Nanobody variants against a bacterial BolA family transcriptional regulator

A lysine on one of the target's helices is the most distinctive residue of this site. In the starting complex, aspartates from the nanobody's CDR2 gather around its charge while isoleucines from CDR1 lie against it. The target is a bacterial BolA family transcriptional regulator, and the site extends from that helix to nearby strands and the C-terminal tail. All structures and binding effects here are model predictions, so experiments might show something different.

Target sequence: MLNHEVKQRIESGIQGAECLVSEFSGGNDHYSVVVIADAFDGQAALKRHRMIMELFQNEMNTGEVHALTIKTFTRQQWENEKQKMAAKPF

Starting nanobody: QLQLVESGGGLVQPGGSLRLSCEASGFTSLIIITGWYRQAPGKQRELVAFIDDDGSTNYADSVKGRFTISRDNAKNTVYLQMNSLRPEDTAIYYCAANGLGIRLIKKYWGKGTPVTVSS

A model of the two together, with the target as the first chain:
């Protein structure tokens, strides 16, 4: 799948979601995504992961999607993460 | 690969102004935060200001009211306008951006631009 197709699938499949797909996803079968949605509120990490994985069930069965590396946030968690990113000098 | 190039540093008298520029190239569409950091000799690198992907800005207390961070998306450039400069602002100024990498959110650094505030 193309990166914009992965983004569109996630944003269509999860209400109010914003999806960031890494430009460094390799070989069109291995994707790294950040998904931001308030639909994740009250959901454990395993459940959030499954909500996203279910959207690609066919492509995983065919091998078109080989792996998804997924990070999930509510909008408040995302704002908090941006502050942490900025605060860490390296 | 994402690359950041700073410019606009130099020597300036106390009370003077400088505008730093940070031009991004490569995979710029995944930049989440761009920030300015500074490191004086013998000190730790510290955050000066950052601008996030929704345009919100944040400043260190030591520069509030004197420095302004801004972004020109058409040029993939982030600016730091530095007014009312003081000798304690003397440092190497680094542009940094957090972007989405292969497995993790990564921080990318420029090489730095020196700023000297001296009589």
């Amino acid at each position: 799948m193309l990166n914009h197709e992965v983004k569109q699938r996630i944003e269509s499949g999860i209400q109010g979601a914003e999806c960031l797909v890494s430009e460094f996803s390799g070989g069109n079968d291995h994707y790294s995504v950040v998904v931001i949605a308030d639909a994740f509120d009250g959901q454990a990490a395993l459940k959030r992961h499954r909500m996203i994985m279910e959207l690609f069930q066919n492509e995983m069965n065919t091998g078109e999607v080989h792996a998804l590396t997924i990070k999930t946030f509510t909008r408040q968690q995302w704002e908090n993460e941006k502050q942490k990113m900025a605060a860490k000098p390296f | 690969q994402l690359q950041l190039v700073e410019s606009g540093g130099g020597l300036v008298q106390p009370g003077g102004s400088l505008r730093l520029s940070c031009e991004a190239s490569g995979f710029t569409s995944l930049i989440i935060i761009t920030g300015w950091y500074r490191q004086a000799p013998g000190k730790q690198r510290e955050l000066v200001a950052f601008i996030d992907d929704d345009g919100s800005t944040n400043y260190a207390d030591s520069v509030k009211g004197r420095f302004t961070i801004s972004r020109d998306n058409a040029k993939n450039t982030v600016y730091l306008q530095m007014n009312s400069l003081r000798p304690e602002d003397t440092a190497i100024y680094y542009c940094a951006a957090n972007g989405l990498g292969i497995r993790l959110i990564k921080k990318y650094w420029g090489k730095g631009t020196p700023v000297t505030v001296s009589s």

Numbering is sequential along each chain, with no antibody scheme applied. The lysine is target K82, and its helix also presents W78, E79, Q83, M85 and A86. The target's strands supply E18, L20, V21, S22, S32, V34, T69 and K71, with F24 in an adjoining loop, and much of this surface faces CDR3. The tail, K88 to F90, meets the end of CDR3 and the nanobody's framework. Each step makes one replacement in the template, meaning the best design so far, and is judged against it.

Checked in silico, R103S looks like an upgrade. The CDR3 arginine only grazes target S32 and T69, and the serine makes no lasting contact. With nothing new at the interface, the gain may come from removing a long, positively charged side chain that contributes little there. S103 goes into the template.

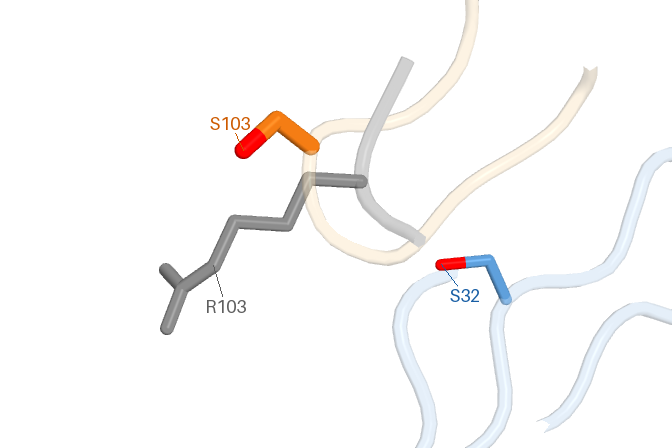
R103S beside target S32, with the old side chain in gray, the new one in orange and the target in blue. Dashes in these pictures mark polar contacts in a single prediction; the description keeps to bonds found in a majority of the models.

For K107Y, predicted binding to the target is much lower. Like the lysine, the tyrosine hydrogen-bonds from CDR3 to the backbone of target M85 and K88, and it also leans against K88. Nearby, however, binder L104 loses target T69 and binder I105 loses target W78, which suggests that the ring is accommodated at the expense of the loop's fit. K107 stays.

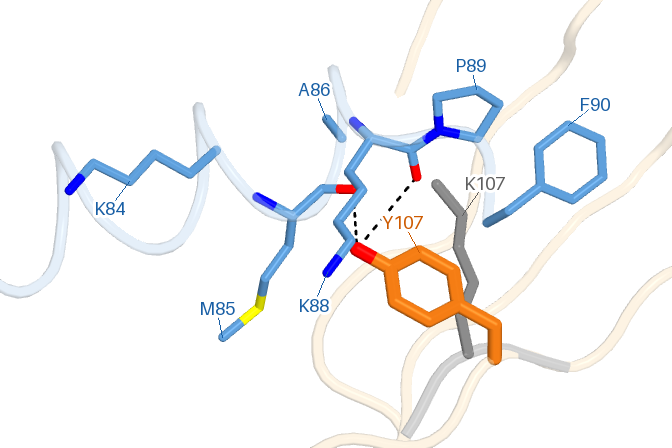
K107Y with target M85, A86, K88, P89 and F90.

On D52N, the predicted call is no real difference. The CDR2 aspartate forms a salt bridge with target K82 but sits near the like charge of target E79. Asparagine only brushes K82, and binder I33 and F50 lose target K82 and Q83 respectively, while binder I105 gains target V34. Lost attraction and relieved repulsion may roughly cancel. The template keeps D52.

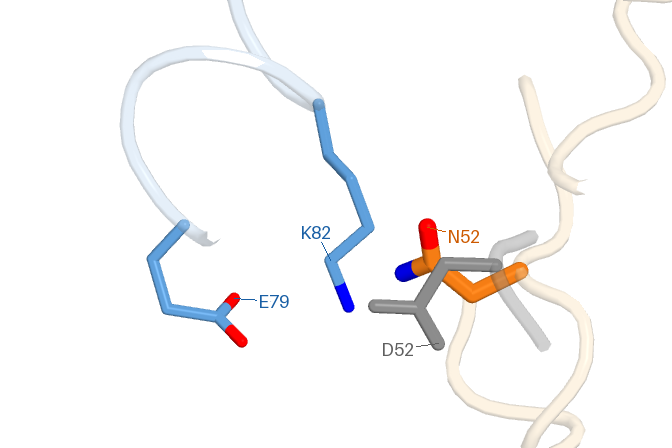
D52N with target E79 and K82.

Modelled in the complex, L100N looks like a downgrade. This CDR3 leucine spreads over target L20, V21, S22, S32 and V34, with a backbone hydrogen bond to S22. Asparagine touches and hydrogen-bonds to S22 alone. A polar amide is probably a poor substitute for a leucine covering the nonpolar parts of these strands, and L100 is retained.

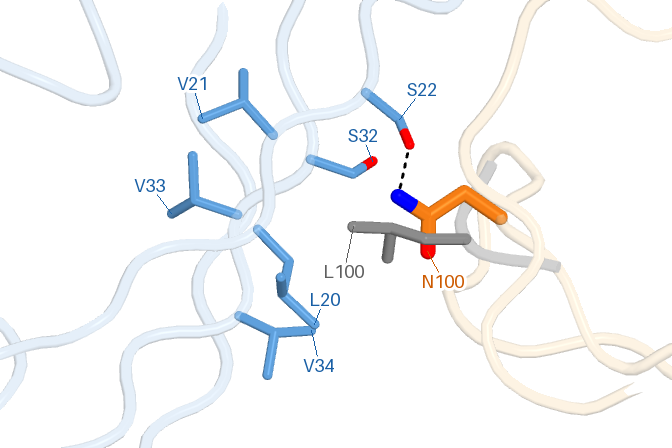
L100N with target L20, V21, S22, S32 and V34.

For G101S, computed binding is much lower. The CDR3 glycine makes a backbone hydrogen bond to target S32, but the serine variant cannot be placed reliably, so its contacts are unknown. The loop may need the close approach or unusual backbone angles that glycine allows. G101 remains.

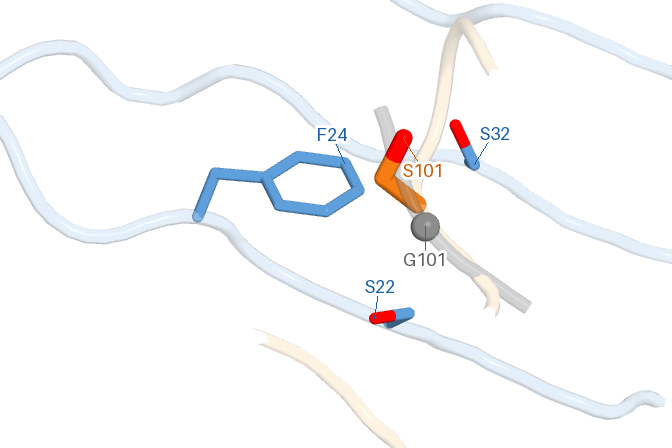
G101S laid onto the template's pose, with target S22, F24 and S32.

On I102G, the prediction comes out better. The isoleucine's contact with target F24 goes, and the CDR3 hydrogen bonds shift along the chain. Binder G102 takes over from L100 in bonding through its backbone to target S22, while binder S103 takes over from G101 at target S32 and also meets F24. In CDR1, I32 replaces L30 against target L20. Glycine's flexibility plausibly lets the loop settle more comfortably along the strands. The template now carries I102G/R103S.

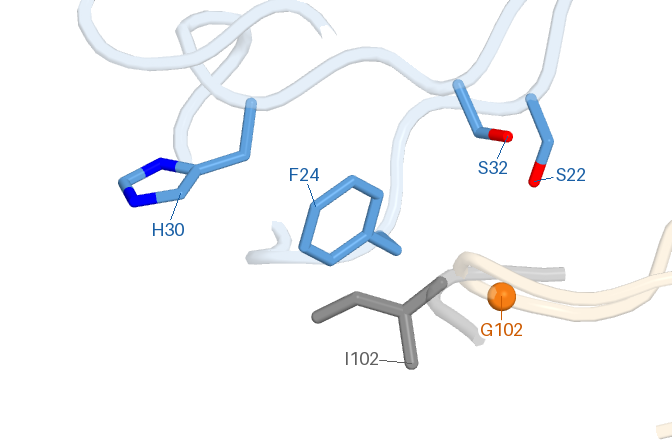
I102G with target S22, F24, H30 and S32.

Checked computationally, I32D looks like a severe downgrade. In the template, this CDR1 isoleucine sits between strand and helix, touching target L20, W78, K82 and M85. No trustworthy pose emerges for the aspartate variant. The cost of burying a charge in such greasy surroundings is a likely cause, even with K82 nearby. I32 is kept.

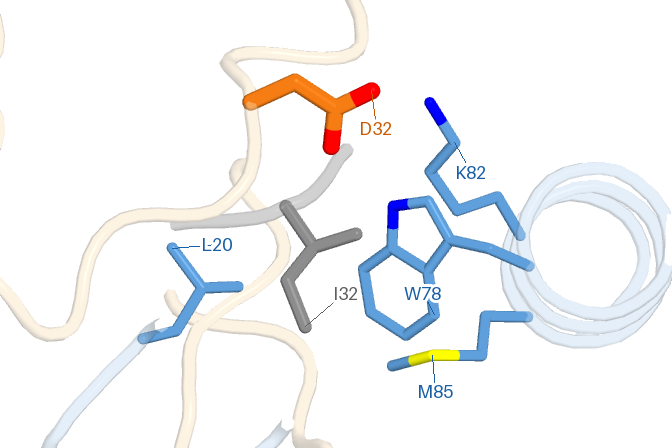
I32D with target L20, W78, K82 and M85.

For I32M, binding is predicted to be far lower. Methionine still reaches target L20 and W78 but gives up the isoleucine's contacts with K82 and M85. Hydrophobicity alone seems insufficient, and the compact, branched shape may be what lets isoleucine touch both sides of this patch. The template is unchanged.

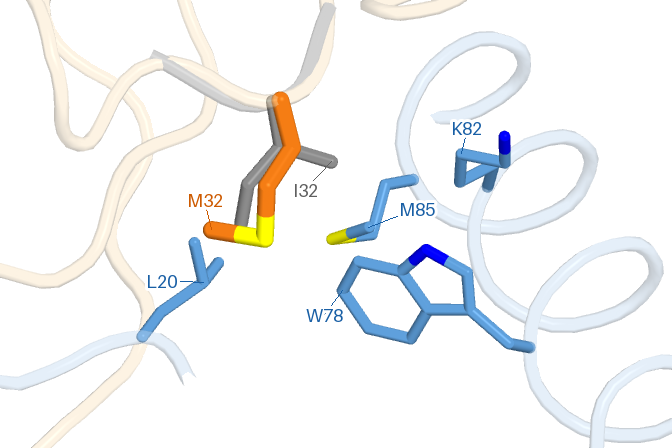
I32M with target L20, W78, K82 and M85.

On L100Y, the computed call is worse. Tyrosine holds on to target S22 and S32 but loses the leucine's nonpolar partners L20, V21 and V34. Across the interface, framework Y37 and W109 lose target P89 and F90 respectively, so the larger ring may tilt the whole nanobody a little. Leucine stays.

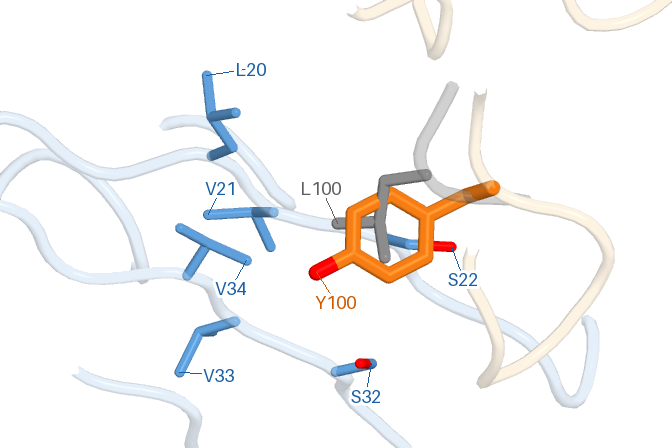
L100Y with target L20, V21, S22, S32 and V34.

In silico, L30Y looks like a wash. The CDR1 side chain trades target S22 for L20, which binder I32 then loses. The backbone hydrogen bonds of CDR3 rearrange, binder S103 leaves target F24, and binder D54 comes near the like charge of target E18. Contacts appear to be redistributed without net benefit, and the template keeps L30.

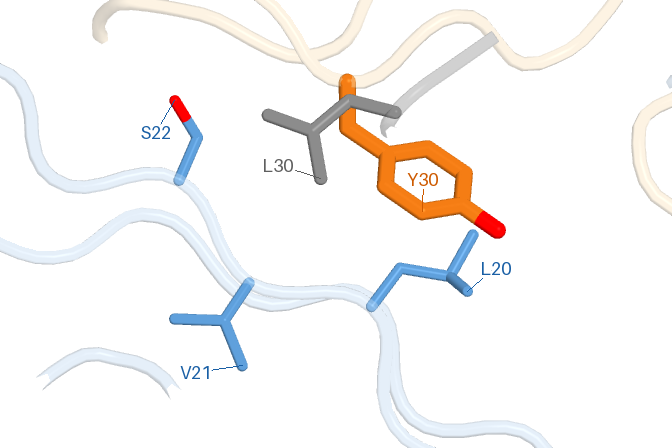
L30Y with target L20, V21 and S22.

For S103E, predicted binding is higher. Glutamate preserves the serine's contact with target F24 and its backbone hydrogen bond to target S32, and it also lies against target T69 and hydrogen-bonds to it. Reaching that threonine with a good acceptor probably outweighs the contact that binder L100 loses with target V21. The template becomes I102G/R103E relative to the start.

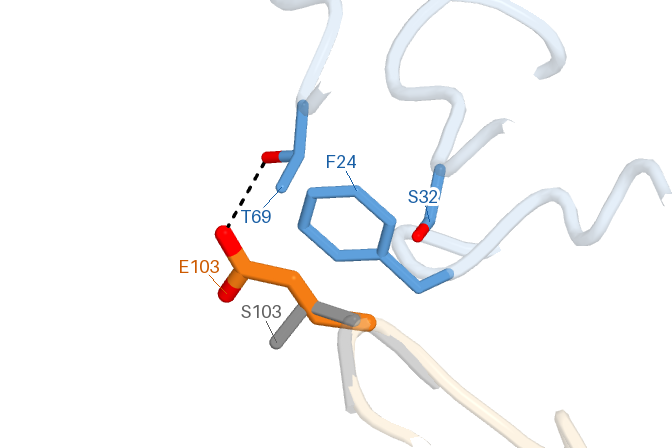
S103E with target F24, S32 and T69.

On D54E, the modelled result is about even. The CDR2 aspartate has a salt bridge to target K82 and lies near target E79. Glutamate loses the bridge and lies near both E79 and E18. Those changes look unfavorable, so the contacts do not explain the level outcome. D54 is retained.

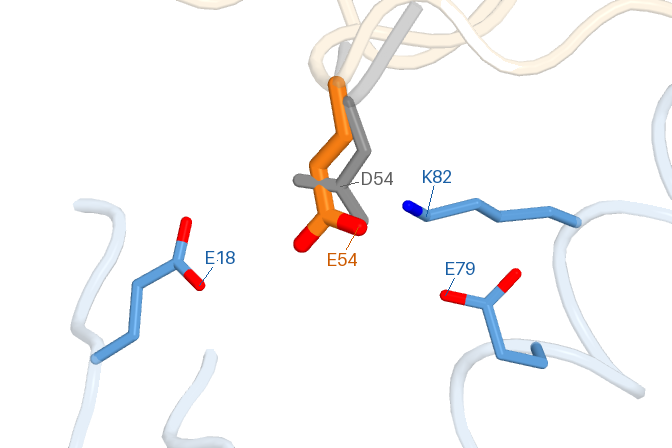
D54E with target E18, E79 and K82.

Once modelled, E103D looks like a downgrade. Aspartate keeps the charge, the contact with target F24 and the backbone bond to target S32, but it no longer engages T69. Binder L100 gains target V34 while binder L30 loses target V21. A side chain one methylene shorter apparently cannot carry the carboxylate as far as the threonine. E103 stays.

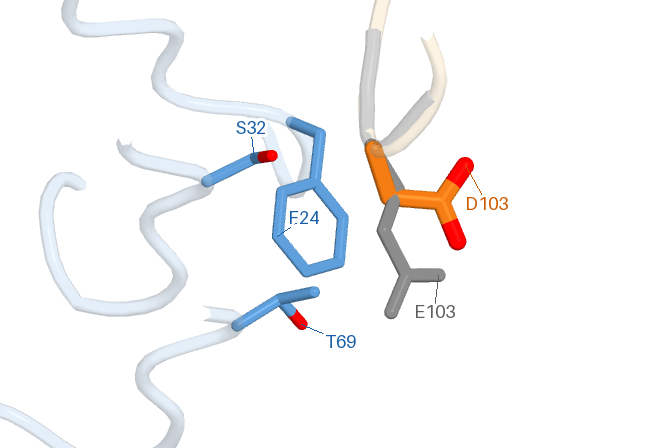
E103D with target F24, S32 and T69.

For E103T, expected binding is much lower. Threonine still touches target F24 but loses both the interaction with T69 and the backbone bond to S32. Binder L100 gains some hold on the strands, but in CDR1, L30 comes off target V21 and S22, and I32 comes off target L20. Besides being short, threonine branches next to the backbone, which may disturb the loop's conformation. The template keeps glutamate.

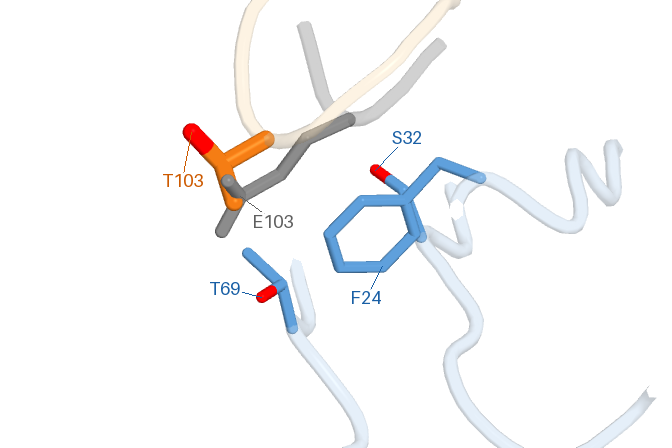
E103T with target F24, S32 and T69.

On I105L, the predicted call is far worse. The CDR3 isoleucine rests on target M85, and leucine keeps that contact and adds W78, so its own contacts do not account for the drop. Elsewhere CDR3 gains contacts on the strands, while binder L30 loses target V21 and S22 and binder I32 loses target L20. Moving the branch point may reseat CDR3 at a cost to CDR1. I105 remains.

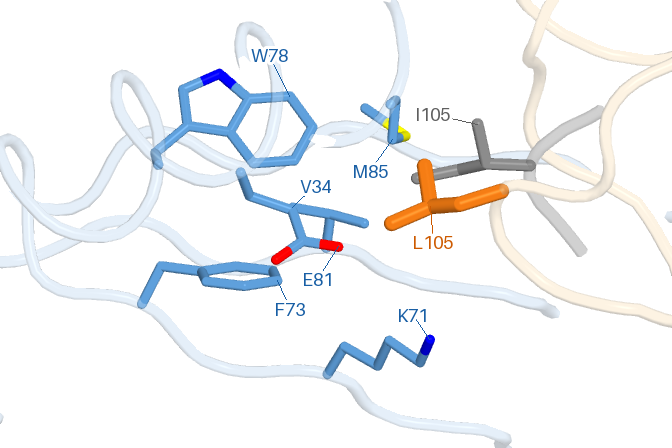
I105L with target V34, K71, F73, W78, E81 and M85.

Checked in silico, L100F looks like a downgrade. The leucine in this template touches target L20, S22 and S32, and phenylalanine extends that to V21 and V34. At the same time, binder L30 and I32 lose contacts along target L20 to S22. The ring may win its extra surface by crowding CDR1 aside, and the template keeps L100.

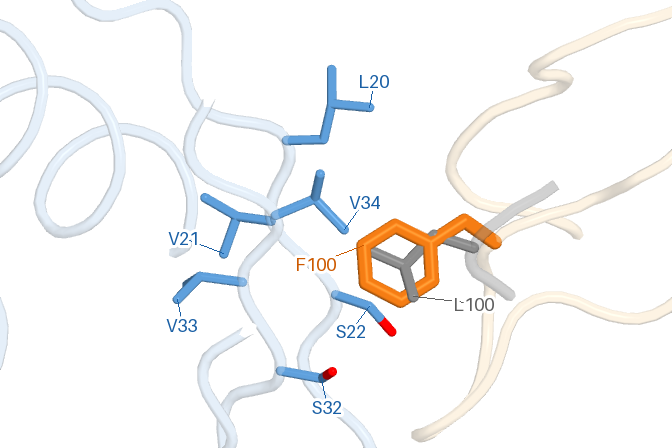
L100F with target L20, V21, S22, S32 and V34.

For E103H, computed binding is far lower. Histidine merely skims target T69 and K71, without the glutamate's hydrogen bonds or its contact with target F24. As with threonine, binder L100 gains contacts on the strands while CDR1 loses them. The ring seems unable to follow the path of the slender glutamate, so E103 is kept.

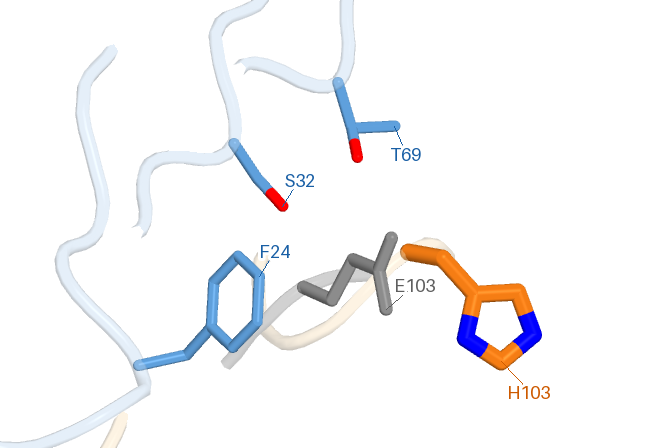
E103H with target F24, S32 and T69.

On F50L, the prediction is far worse. The CDR2 phenylalanine spans Q83 and A86 on the target helix, whereas leucine reaches only A86. Binder I33 and L47 also lose A86, and on the strands binder L30 loses V21 as binder L100 gains V34. The broad ring probably both covers the helix and supports its neighbors against it. F50 stays.

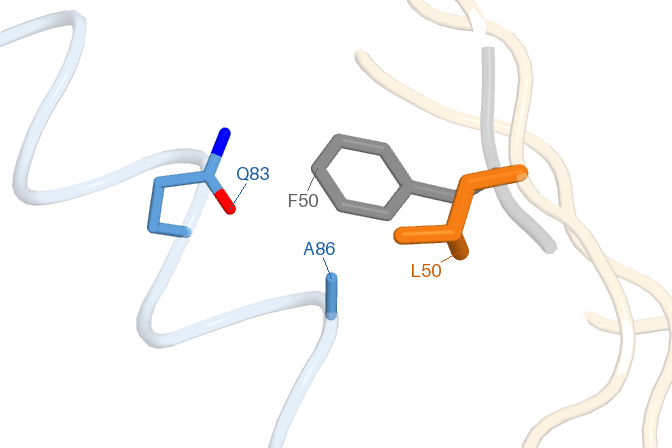
F50L with target Q83 and A86.

The best design of the series is I102G/R103E, which is predicted to bind far better than the start and has a confidently modelled interface.

Final nanobody: QLQLVESGGGLVQPGGSLRLSCEASGFTSLIIITGWYRQAPGKQRELVAFIDDDGSTNYADSVKGRFTISRDNAKNTVYLQMNSLRPEDTAIYYCAANGLGGELIKKYWGKGTPVTVSS

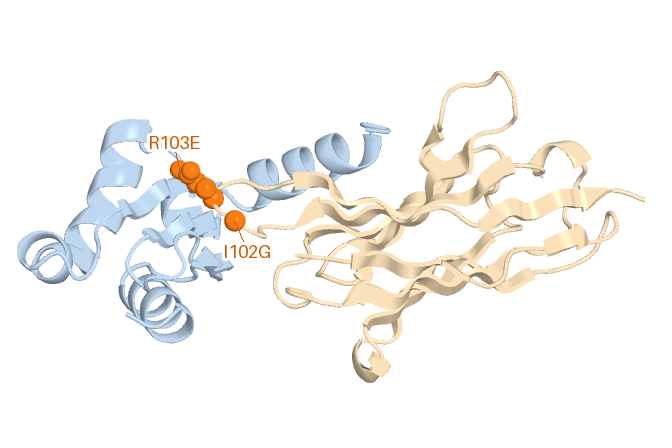
The whole final complex, with the target in pale blue, the nanobody in pale orange and the side chains that differ from the start as orange spheres.

Along the target's strands, the predictions favor a CDR3 that lies close and hydrogen-bonds through its backbone. That means glycines at binder positions 101 and 102, and a glutamate at 103 long enough to reach target T69 while resting on F24. Shorter side chains and histidine fare worse there, and arginine ranks below serine. At binder position 100, leucine is preferred to an amide or an aromatic ring.

Around the helix, the predictions favor nonpolar side chains of particular shapes: isoleucine at binder position 32 among target L20, W78, K82 and M85, isoleucine at 105 against target M85, and phenylalanine at 50 over target Q83 and A86. Lysine is preferred to tyrosine at binder position 107, where it bonds to the target backbone. Framework Y37 and W109 cover the tail, though neither is varied here. The CDR2 aspartates pair with target K82, yet D52N and D54E each make little difference, as does L30Y in CDR1. The changes to avoid are a negative charge at binder position 32, a side chain at 101, extra bulk at 100 or 107, and seemingly conservative hydrophobic swaps at 32, 50 and 105, where the predicted losses are large.